The binder, an antibody Fv, covered a surface of a DUF2200 domain-containing protein from Lactobacillales where a loop lies beside a helix. That helix runs from a hydrophobic patch, through alternating charges, to a lysine at its far end. All structures and binding effects described here were computed, not observed.

Target sequence: MKEEVDEIICWLTGYSQTELEYQLQKQVTFEQFFAEAPVPNPSRSLITGVVCGVRVEDIEDNLMKEIRYLDKMIDELAKGKKMEKILRS

Starting binder: VH: DVKLQESGGGLVQPGGSLKLSCAASGFTFSSHDMSWVRQTPEKRLEWVAYIAAYLGLTYYPDTVKGRFTISRDNAKNTLYLQMNSLKEDTAMYYCARYLMTVSSPYILDVWGAGTTVTVSS VL: DIQMTQSPSSLSASLGGKVTITCKASQDIEGDLAWYQHKPGKGPRLLIHYTNRLQPGIPSRFSGSGSGRDYSFSISNLEPEDIATYYCLQLYGPLTFGGGTKLEIK

Predicted starting complex, target first:
Amino acid sequence: MKEEVDEIICWLTGYSQTELEYQLQKQVTFEQFFAEAPVPNPSRSLITGVVCGVRVEDIEDNLMKEIRYLDKMIDELAKGKKMEKILRS
Amino acid sequence: DVKLQESGGGLVQPGGSLKLSCAASGFTFSSHDMSWVRQTPEKRLEWVAYIAAYLGLTYYPDTVKGRFTISRDNAKNTLYLQMNSLKEDTAMYYCARYLMTVSSPYILDVWGAGTTVTVSS
Amino acid sequence: DIQMTQSPSSLSASLGGKVTITCKASQDIEGDLAWYQHKPGKGPRLLIHYTNRLQPGIPSRFSGSGSGRDYSFSISNLEPEDIATYYCLQLYGPLTFGGGTKLEIK
């Protein structure tokens, strides 16, 4: 569960596991966390669908869009989707 | 225990305004997305407003867009709904919170008991 | 918007019996459907999430099933406390509810 969540985050942002743990230890804001992401995954634009009644692909604010990409992927994990379907290619 | 309590309902004339409040307790209010949902006199449930936990992102259905404004004050653990230009808006108004965890998809899991708004001339 | 057609609009059943309520979506909602119980003077109570996941504290006599566009909700061993109106909710798109089913115990 934690391992799968960390895998999703690392896929989305390009952080290594070690870099992710360092960012969490620093207790950075979401803004800083995404701004310092080494390699945002270009395949994240393939993430579509609704979270809380709102389509992720329609979000204009860049930071909010990154947060909702993550939320969508966590929602999919909670629904029992397989990691290969969650991690778009 | 997780609790939501709406207030501020009442009788209002067509074209009038009213502001609803929803007091939250028993959970970290600032971490949860929130919505207002109303029940019409015909007993239909209709979603009317959404606000994200982060960055104040809000969404509305077309029926209330431009007339209703959802807002939150995280320091007071309170959700608001400003309703303007009231017309066919008579209903019981509920606030509800969203829950999402790694084992639970997004869901409206806790609702308040509601506050009644009556639009009548 | 996704329309939810809930049937029946009302029903009567005997204590100890079983009832089934259905919701049909206007498109595939991939199991993203919940069931709520609503009693006068109270807020809706979440019973079932994501088709068939029973919420903590909800008796196992409540159940849900379905896929695609077609979903069902059942209550077995009916008790007097089950008198209520029941609603489905889809969360696949902008939230929409079924029209409700008023359950009476005769």

Binder residues carry H: or L: for the heavy or light chain and are numbered sequentially along each chain, not by an antibody scheme. Residues without a prefix belong to the target. Each variant was compared with the parent sequence, the best design up to that point.

## H:Y54V in CDR-H2

In silico, H:Y54V left affinity about the same. H:Tyr54 had packed against Phe30 and Ile67 in the hydrophobic patch, and the smaller valine still reached both. The aromatic ring therefore appeared dispensable, and the parent sequence was kept.

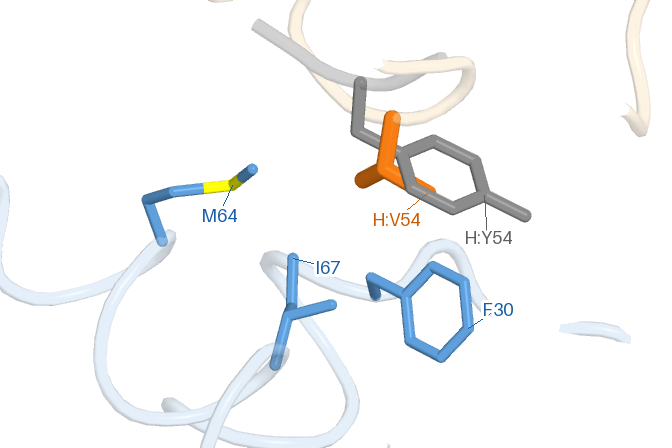
H:Y54V beside Phe30, Met64 and Ile67, with the old side chain in gray, the new one in orange and target residues in blue. Throughout, dashed lines are the polar contacts of just the one model drawn; only those that persist from model to model count as bonds in the text.

## H:Y50F in CDR-H2

The H:Y50F variant kept its predicted affinity. H:Tyr50 had rested on Cys52 and Val54 in the target loop and hydrogen-bonded to Arg68. Phenylalanine, lacking the hydroxyl, only grazed Cys52 and Arg68, and H:Tyr106 also lost its hydrogen bond to Arg68. These losses cost surprisingly little, perhaps because H:Asp33 still paired with the arginine. Tyrosine stayed.

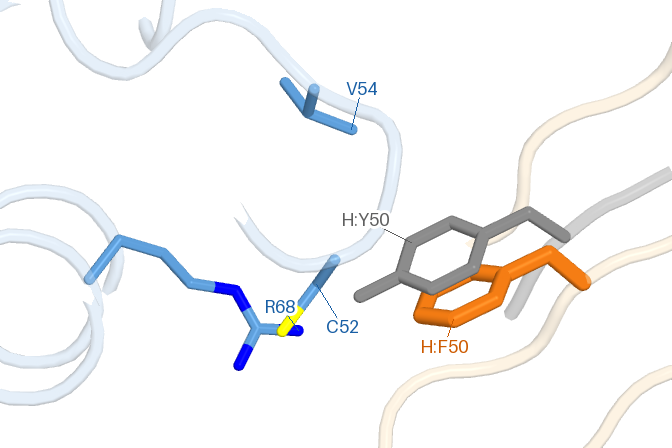
H:Y50F with Cys52, Val54 and Arg68.

## H:S104P in CDR-H3

Modelled binding strength for H:S104P was far below that of the parent sequence. H:Ser104 had only brushed Ala78, yet with proline no reliable complex emerged. Proline restricts the backbone and removes an amide hydrogen, so it may have distorted the loop that presents H:Pro105 and H:Tyr106. It was discarded.

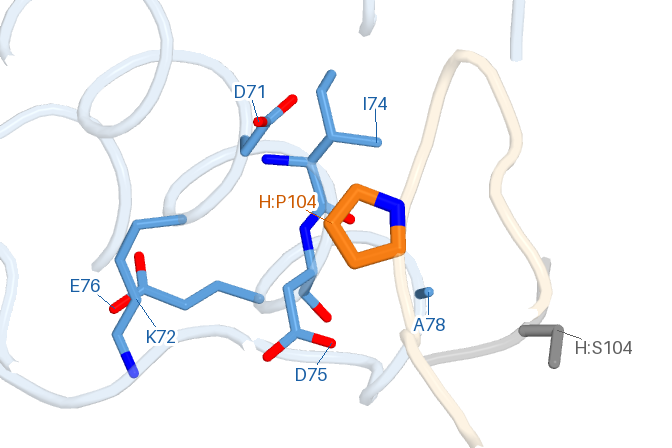
H:S104P laid onto the parent's pose, near Asp71, Ile74, Asp75 and Ala78.

## H:S103G in CDR-H3

With H:S103G, computed affinity increased. Serine had lightly touched Ala78, and glycine lay just within reach of Met1 and Ala78. The larger changes came elsewhere: H:Met100 left Asp71, Ile74 and Asp75 for Cys52, H:Tyr106 gained a hydrogen bond to the Asp71 backbone, and L:Glu30 formed a salt bridge with Lys81. Glycine's backbone freedom plausibly let the loop settle better. This variant became the parent sequence.

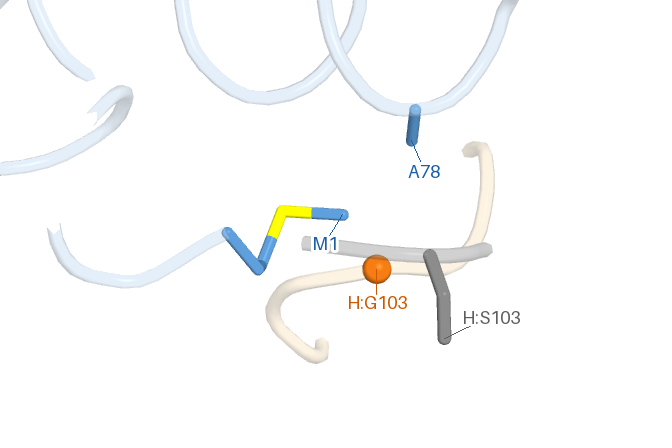
H:S103G with Met1 and Ala78.

## L:Y92H in CDR-L3

For binding to the target, L:Y92H was predicted to be beneficial. Tyrosine had skimmed Val50, while histidine skimmed both Val50 and Arg55. H:Met100 regained Asp71, and H:Asp33 stopped packing on Cys52. These small shifts did not clearly explain the gain. The substitution was carried forward alongside H:S103G.

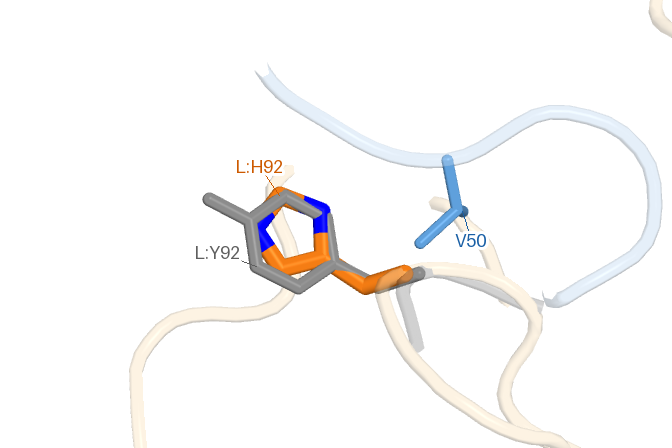
L:Y92H next to Val50.

## H:Y106R in CDR-H3

With H:Y106R, the binder was expected to bind far less avidly. H:Tyr106 had spanned loop and helix, packing on Val51, Asp71 and Asp75 and hydrogen-bonding to the Asp71 backbone, while its own backbone bonded to Asp75. Arginine might seem a natural partner for the aspartates, but the variant had no dependable pose. The ring's fit probably mattered more than complementary charge, and tyrosine was retained.

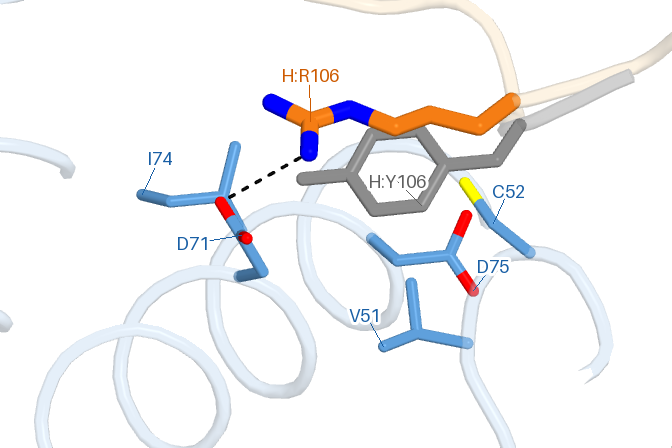
H:Y106R among Val51, Cys52, Asp71, Ile74 and Asp75.

## H:D33N in CDR-H1

In silico, H:D33N lowered affinity sharply. H:Asp33 had formed a salt bridge with Arg68. Asparagine has nearly the same shape but no charge, and the variant could not be placed with confidence. This suggested that the charge pair anchored the interface, and aspartate stayed.

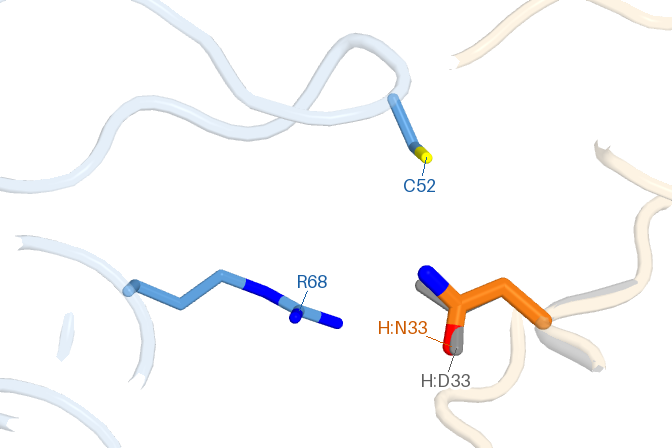
H:D33N superimposed on the parent's pose, with Cys52 and Arg68.

## L:D32N in CDR-L1

The L:D32N variant lost much of its predicted affinity. L:Asp32 had formed a salt bridge with Lys79 at the end of the helix, and without that charge the binding geometry became uncertain. This parent sequence seemed to depend on the pairing, and it went on unchanged.

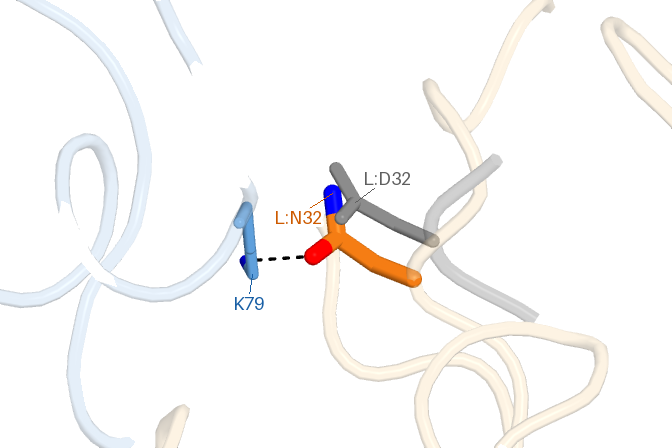
L:D32N beside Lys79.

## H:Y98W in CDR-H3

Modelled binding strength for H:Y98W was higher than for the parent sequence. Tryptophan packed on Cys52, as tyrosine had. In addition, the framework residue H:Trp47 now met Gly53, and H:Leu57 reached Ile59. The larger ring may have seated the target loop more snugly against the heavy chain. H:Y98W joined the parent sequence.

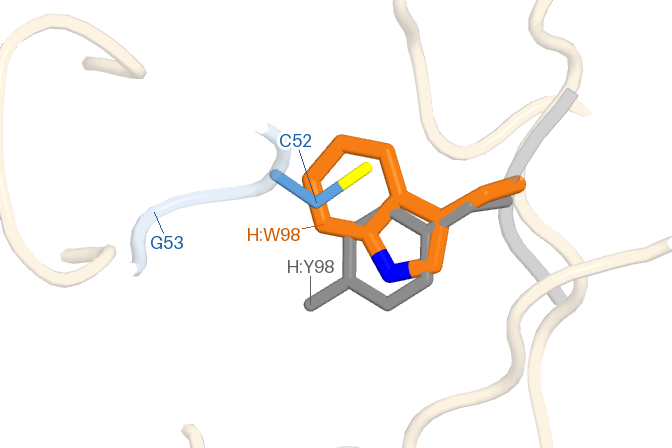
H:Y98W with Cys52 and Gly53.

## L:D32N with H:Trp98 present

When L:D32N was made in the new parent sequence, computed affinity was roughly matched. Asparagine replaced the salt bridge to Lys79 with a hydrogen bond. The same substitution had been very costly before H:Y98W, so better packing on the loop may have made this charge less necessary, although the earlier uncertain pose limited the comparison. Aspartate was kept.

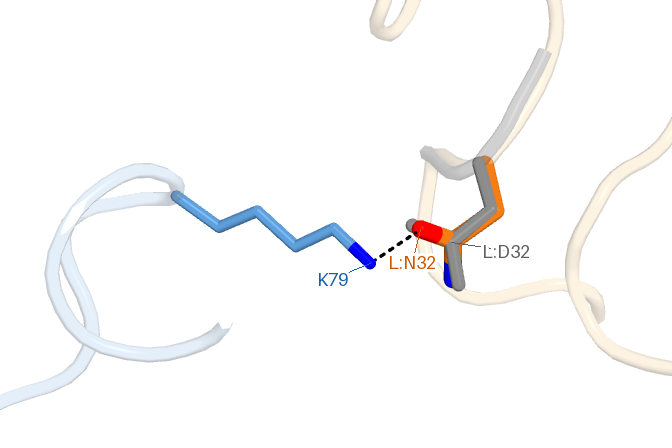
L:D32N and Lys79 in the H:Trp98 background.

## H:W98I in CDR-H3

For binding to the target, H:W98I was predicted to be very harmful. Unlike tryptophan on Cys52, isoleucine held no stable contact. The Gly53 and Ile59 contacts that had arrived with tryptophan vanished, as did the hydrogen bond from H:Tyr106 to the Asp71 backbone. New packing by H:Val102 on Val5 and H:Tyr106 on Cys52 did not compensate. The position apparently needed a broad ring rather than hydrophobicity alone, and tryptophan remained.

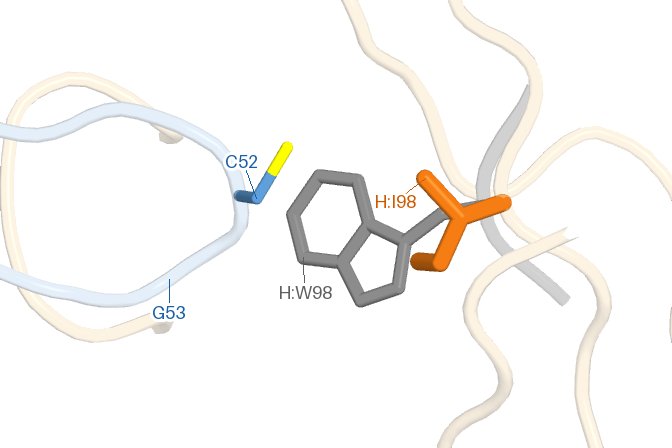
H:W98I with Cys52 and Gly53.

## H:L55F in CDR-H2

With H:L55F, the binder was expected to bind much as before. Leucine had packed on Leu63 and Met64. Phenylalanine added Phe30, Glu31 and Ile67, but neighbouring H:Tyr54 lost Ile67. The extra bulk may partly have redistributed contact over a patch that was already covered. Leucine was retained.

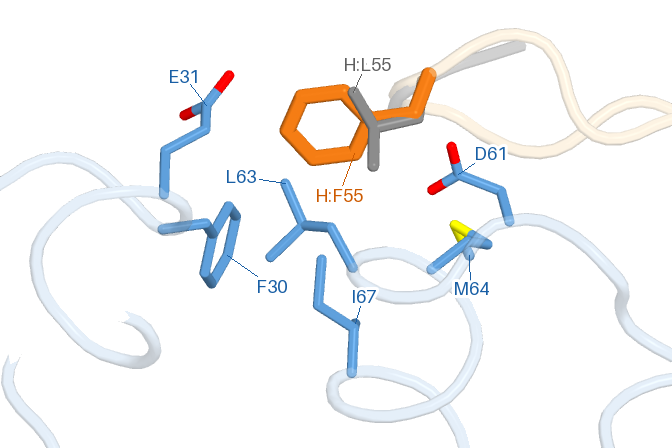
H:L55F among Phe30, Glu31, Leu63, Met64 and Ile67.

## H:D33L in CDR-H1

In silico, H:D33L reduced affinity greatly. Leucine packed on Cys52 but gave up the salt bridge to Arg68. Contacts with Gly53, Ile59 and Met64 also loosened, and L:Asp32 came close to the like-charged Asp75. Together with H:D33N, this pointed to a need for negative charge that neither a polar nor a hydrophobic side chain met. The variant was dropped.

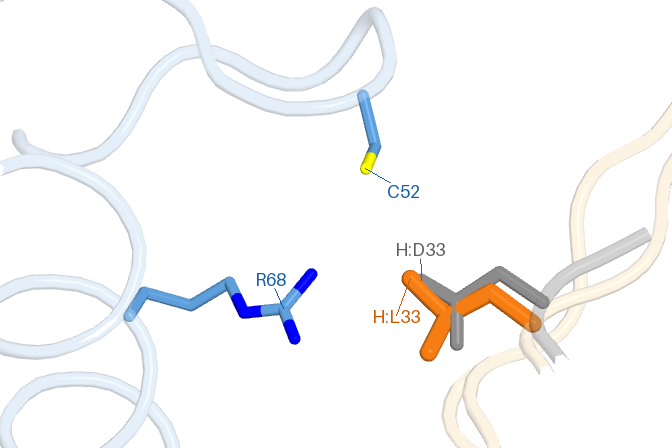
H:D33L with Cys52 and Arg68.

## L:P94L in CDR-L3

The L:P94L variant lost predicted affinity. Proline had made glancing contact with Val50 and Gly53, whereas leucine grazed only Gly53. L:Leu95 took up packing on Gly53 as H:Trp47 lost it. Proline's rigidity may have held CDR-L3 in a shape that suited the target loop, and it was kept.

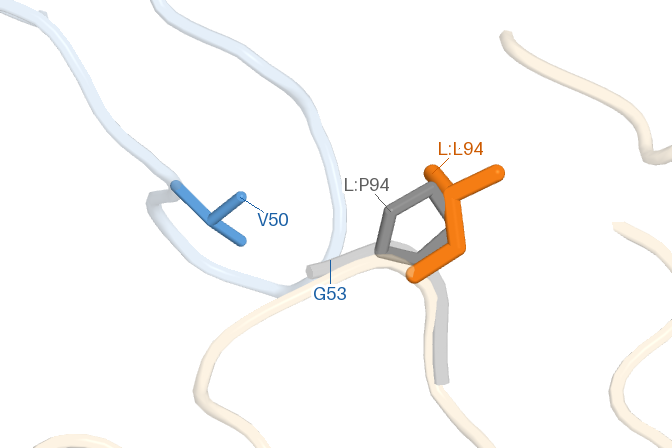
L:P94L near Val50 and Gly53.

## H:G103S in CDR-H3

Modelled binding strength for H:G103S was lower than for the parent sequence. Restoring serine kept the faint contact with Ala78 and lost that with Met1. H:Tyr106 gained Cys52 and L:Arg53 bonded to the Lys79 backbone, so the contacts alone did not explain the decline. The result nevertheless agreed with the earlier preference for glycine, which stayed.

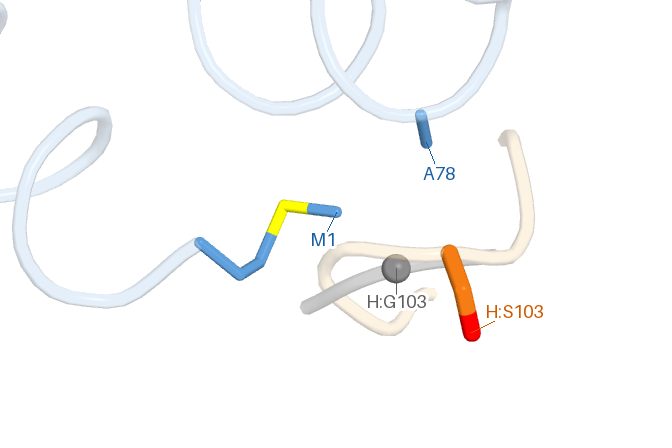
H:G103S with Met1 and Ala78.

## H:Y106E in CDR-H3

With H:Y106E, computed affinity decreased. Glutamate preserved tyrosine's packing on Val51 and Asp75 and the backbone bond to Asp75, and it added a hydrogen bond to the Cys52 backbone. However, it lost Asp71 and put negative charge beside Asp75, while the binder's contacts with Gly53 and Ile59 disappeared. Since arginine had fared even worse, repulsion was unlikely to be the whole explanation: both lacked the aromatic ring. Tyrosine remained.

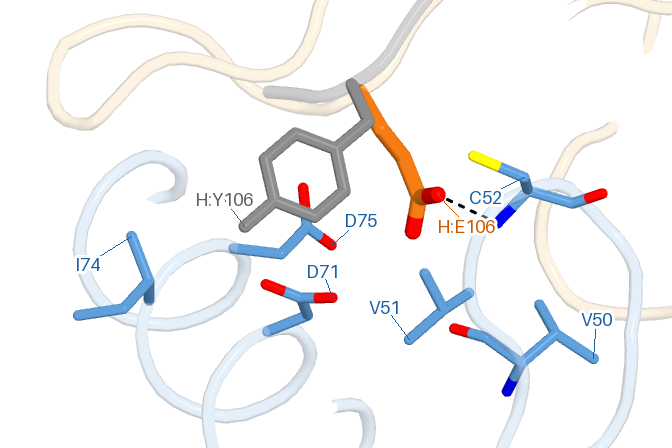
H:Y106E among Val50, Val51, Cys52, Asp71, Ile74 and Asp75.

## H:Y54D in CDR-H2

For binding to the target, H:Y54D was predicted to be inconsequential. Aspartate gave up tyrosine's packing on Phe30 and Ile67 and merely brushed Phe30 and Met64. With valine also tolerated, this position seemed to contribute little despite its contacts. The parent sequence stood.

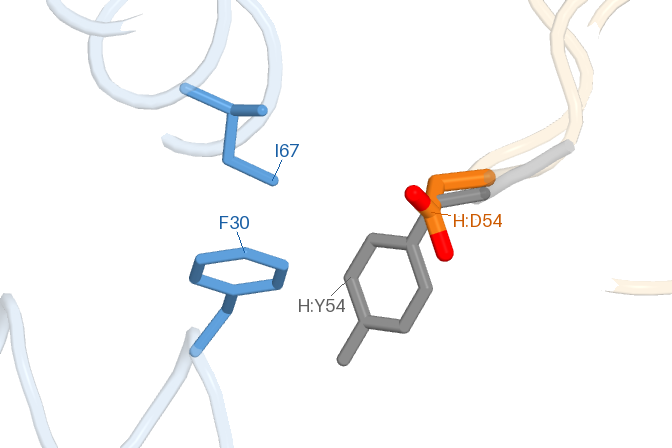
H:Y54D beside Phe30 and Ile67.

## What the target favored

The best design combined H:Y98W, H:S103G and L:Y92H. It had a confidently modelled interface and was predicted to bind far better than the starting binder.

Final binder: VH: DVKLQESGGGLVQPGGSLKLSCAASGFTFSSHDMSWVRQTPEKRLEWVAYIAAYLGLTYYPDTVKGRFTISRDNAKNTLYLQMNSLKEDTAMYYCARWLMTVGSPYILDVWGAGTTVTVSS VL: DIQMTQSPSSLSASLGGKVTITCKASQDIEGDLAWYQHKPGKGPRLLIHYTNRLQPGIPSRFSGSGSGRDYSFSISNLEPEDIATYYCLQLHGPLTFGGGTKLEIK

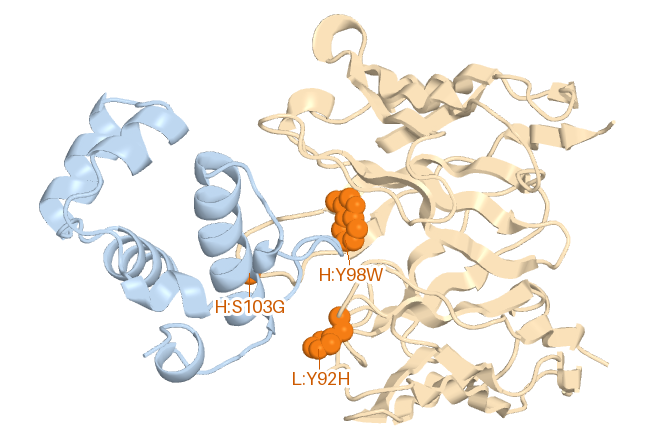
The whole final complex, with the target in pale blue, the binder in pale orange and side chains that differ from the start as orange spheres.

The predictions favored an interface centred on the Val50–Val54 loop and the adjacent helix. They called for negative charge at H:33 opposite Arg68, a large aromatic at H:98 against Cys52, with tryptophan the best tried, and tyrosine at H:106 across Val51, Asp71 and Asp75. Aspartate at L:32 was the safer partner for Lys79, although asparagine sufficed once H:Trp98 was present.

Residues that hardly touched the target also mattered in the models, which preferred glycine at H:103, histidine at L:92 and proline at L:94. CDR-H2 was more forgiving: neither the hydroxyl at H:50, the ring at H:54 nor extra bulk at H:55 made an appreciable difference. The predictions argued against neutralizing H:33, putting a smaller aliphatic side chain at H:98, introducing proline at H:104, or replacing H:Tyr106 with a residue of either charge.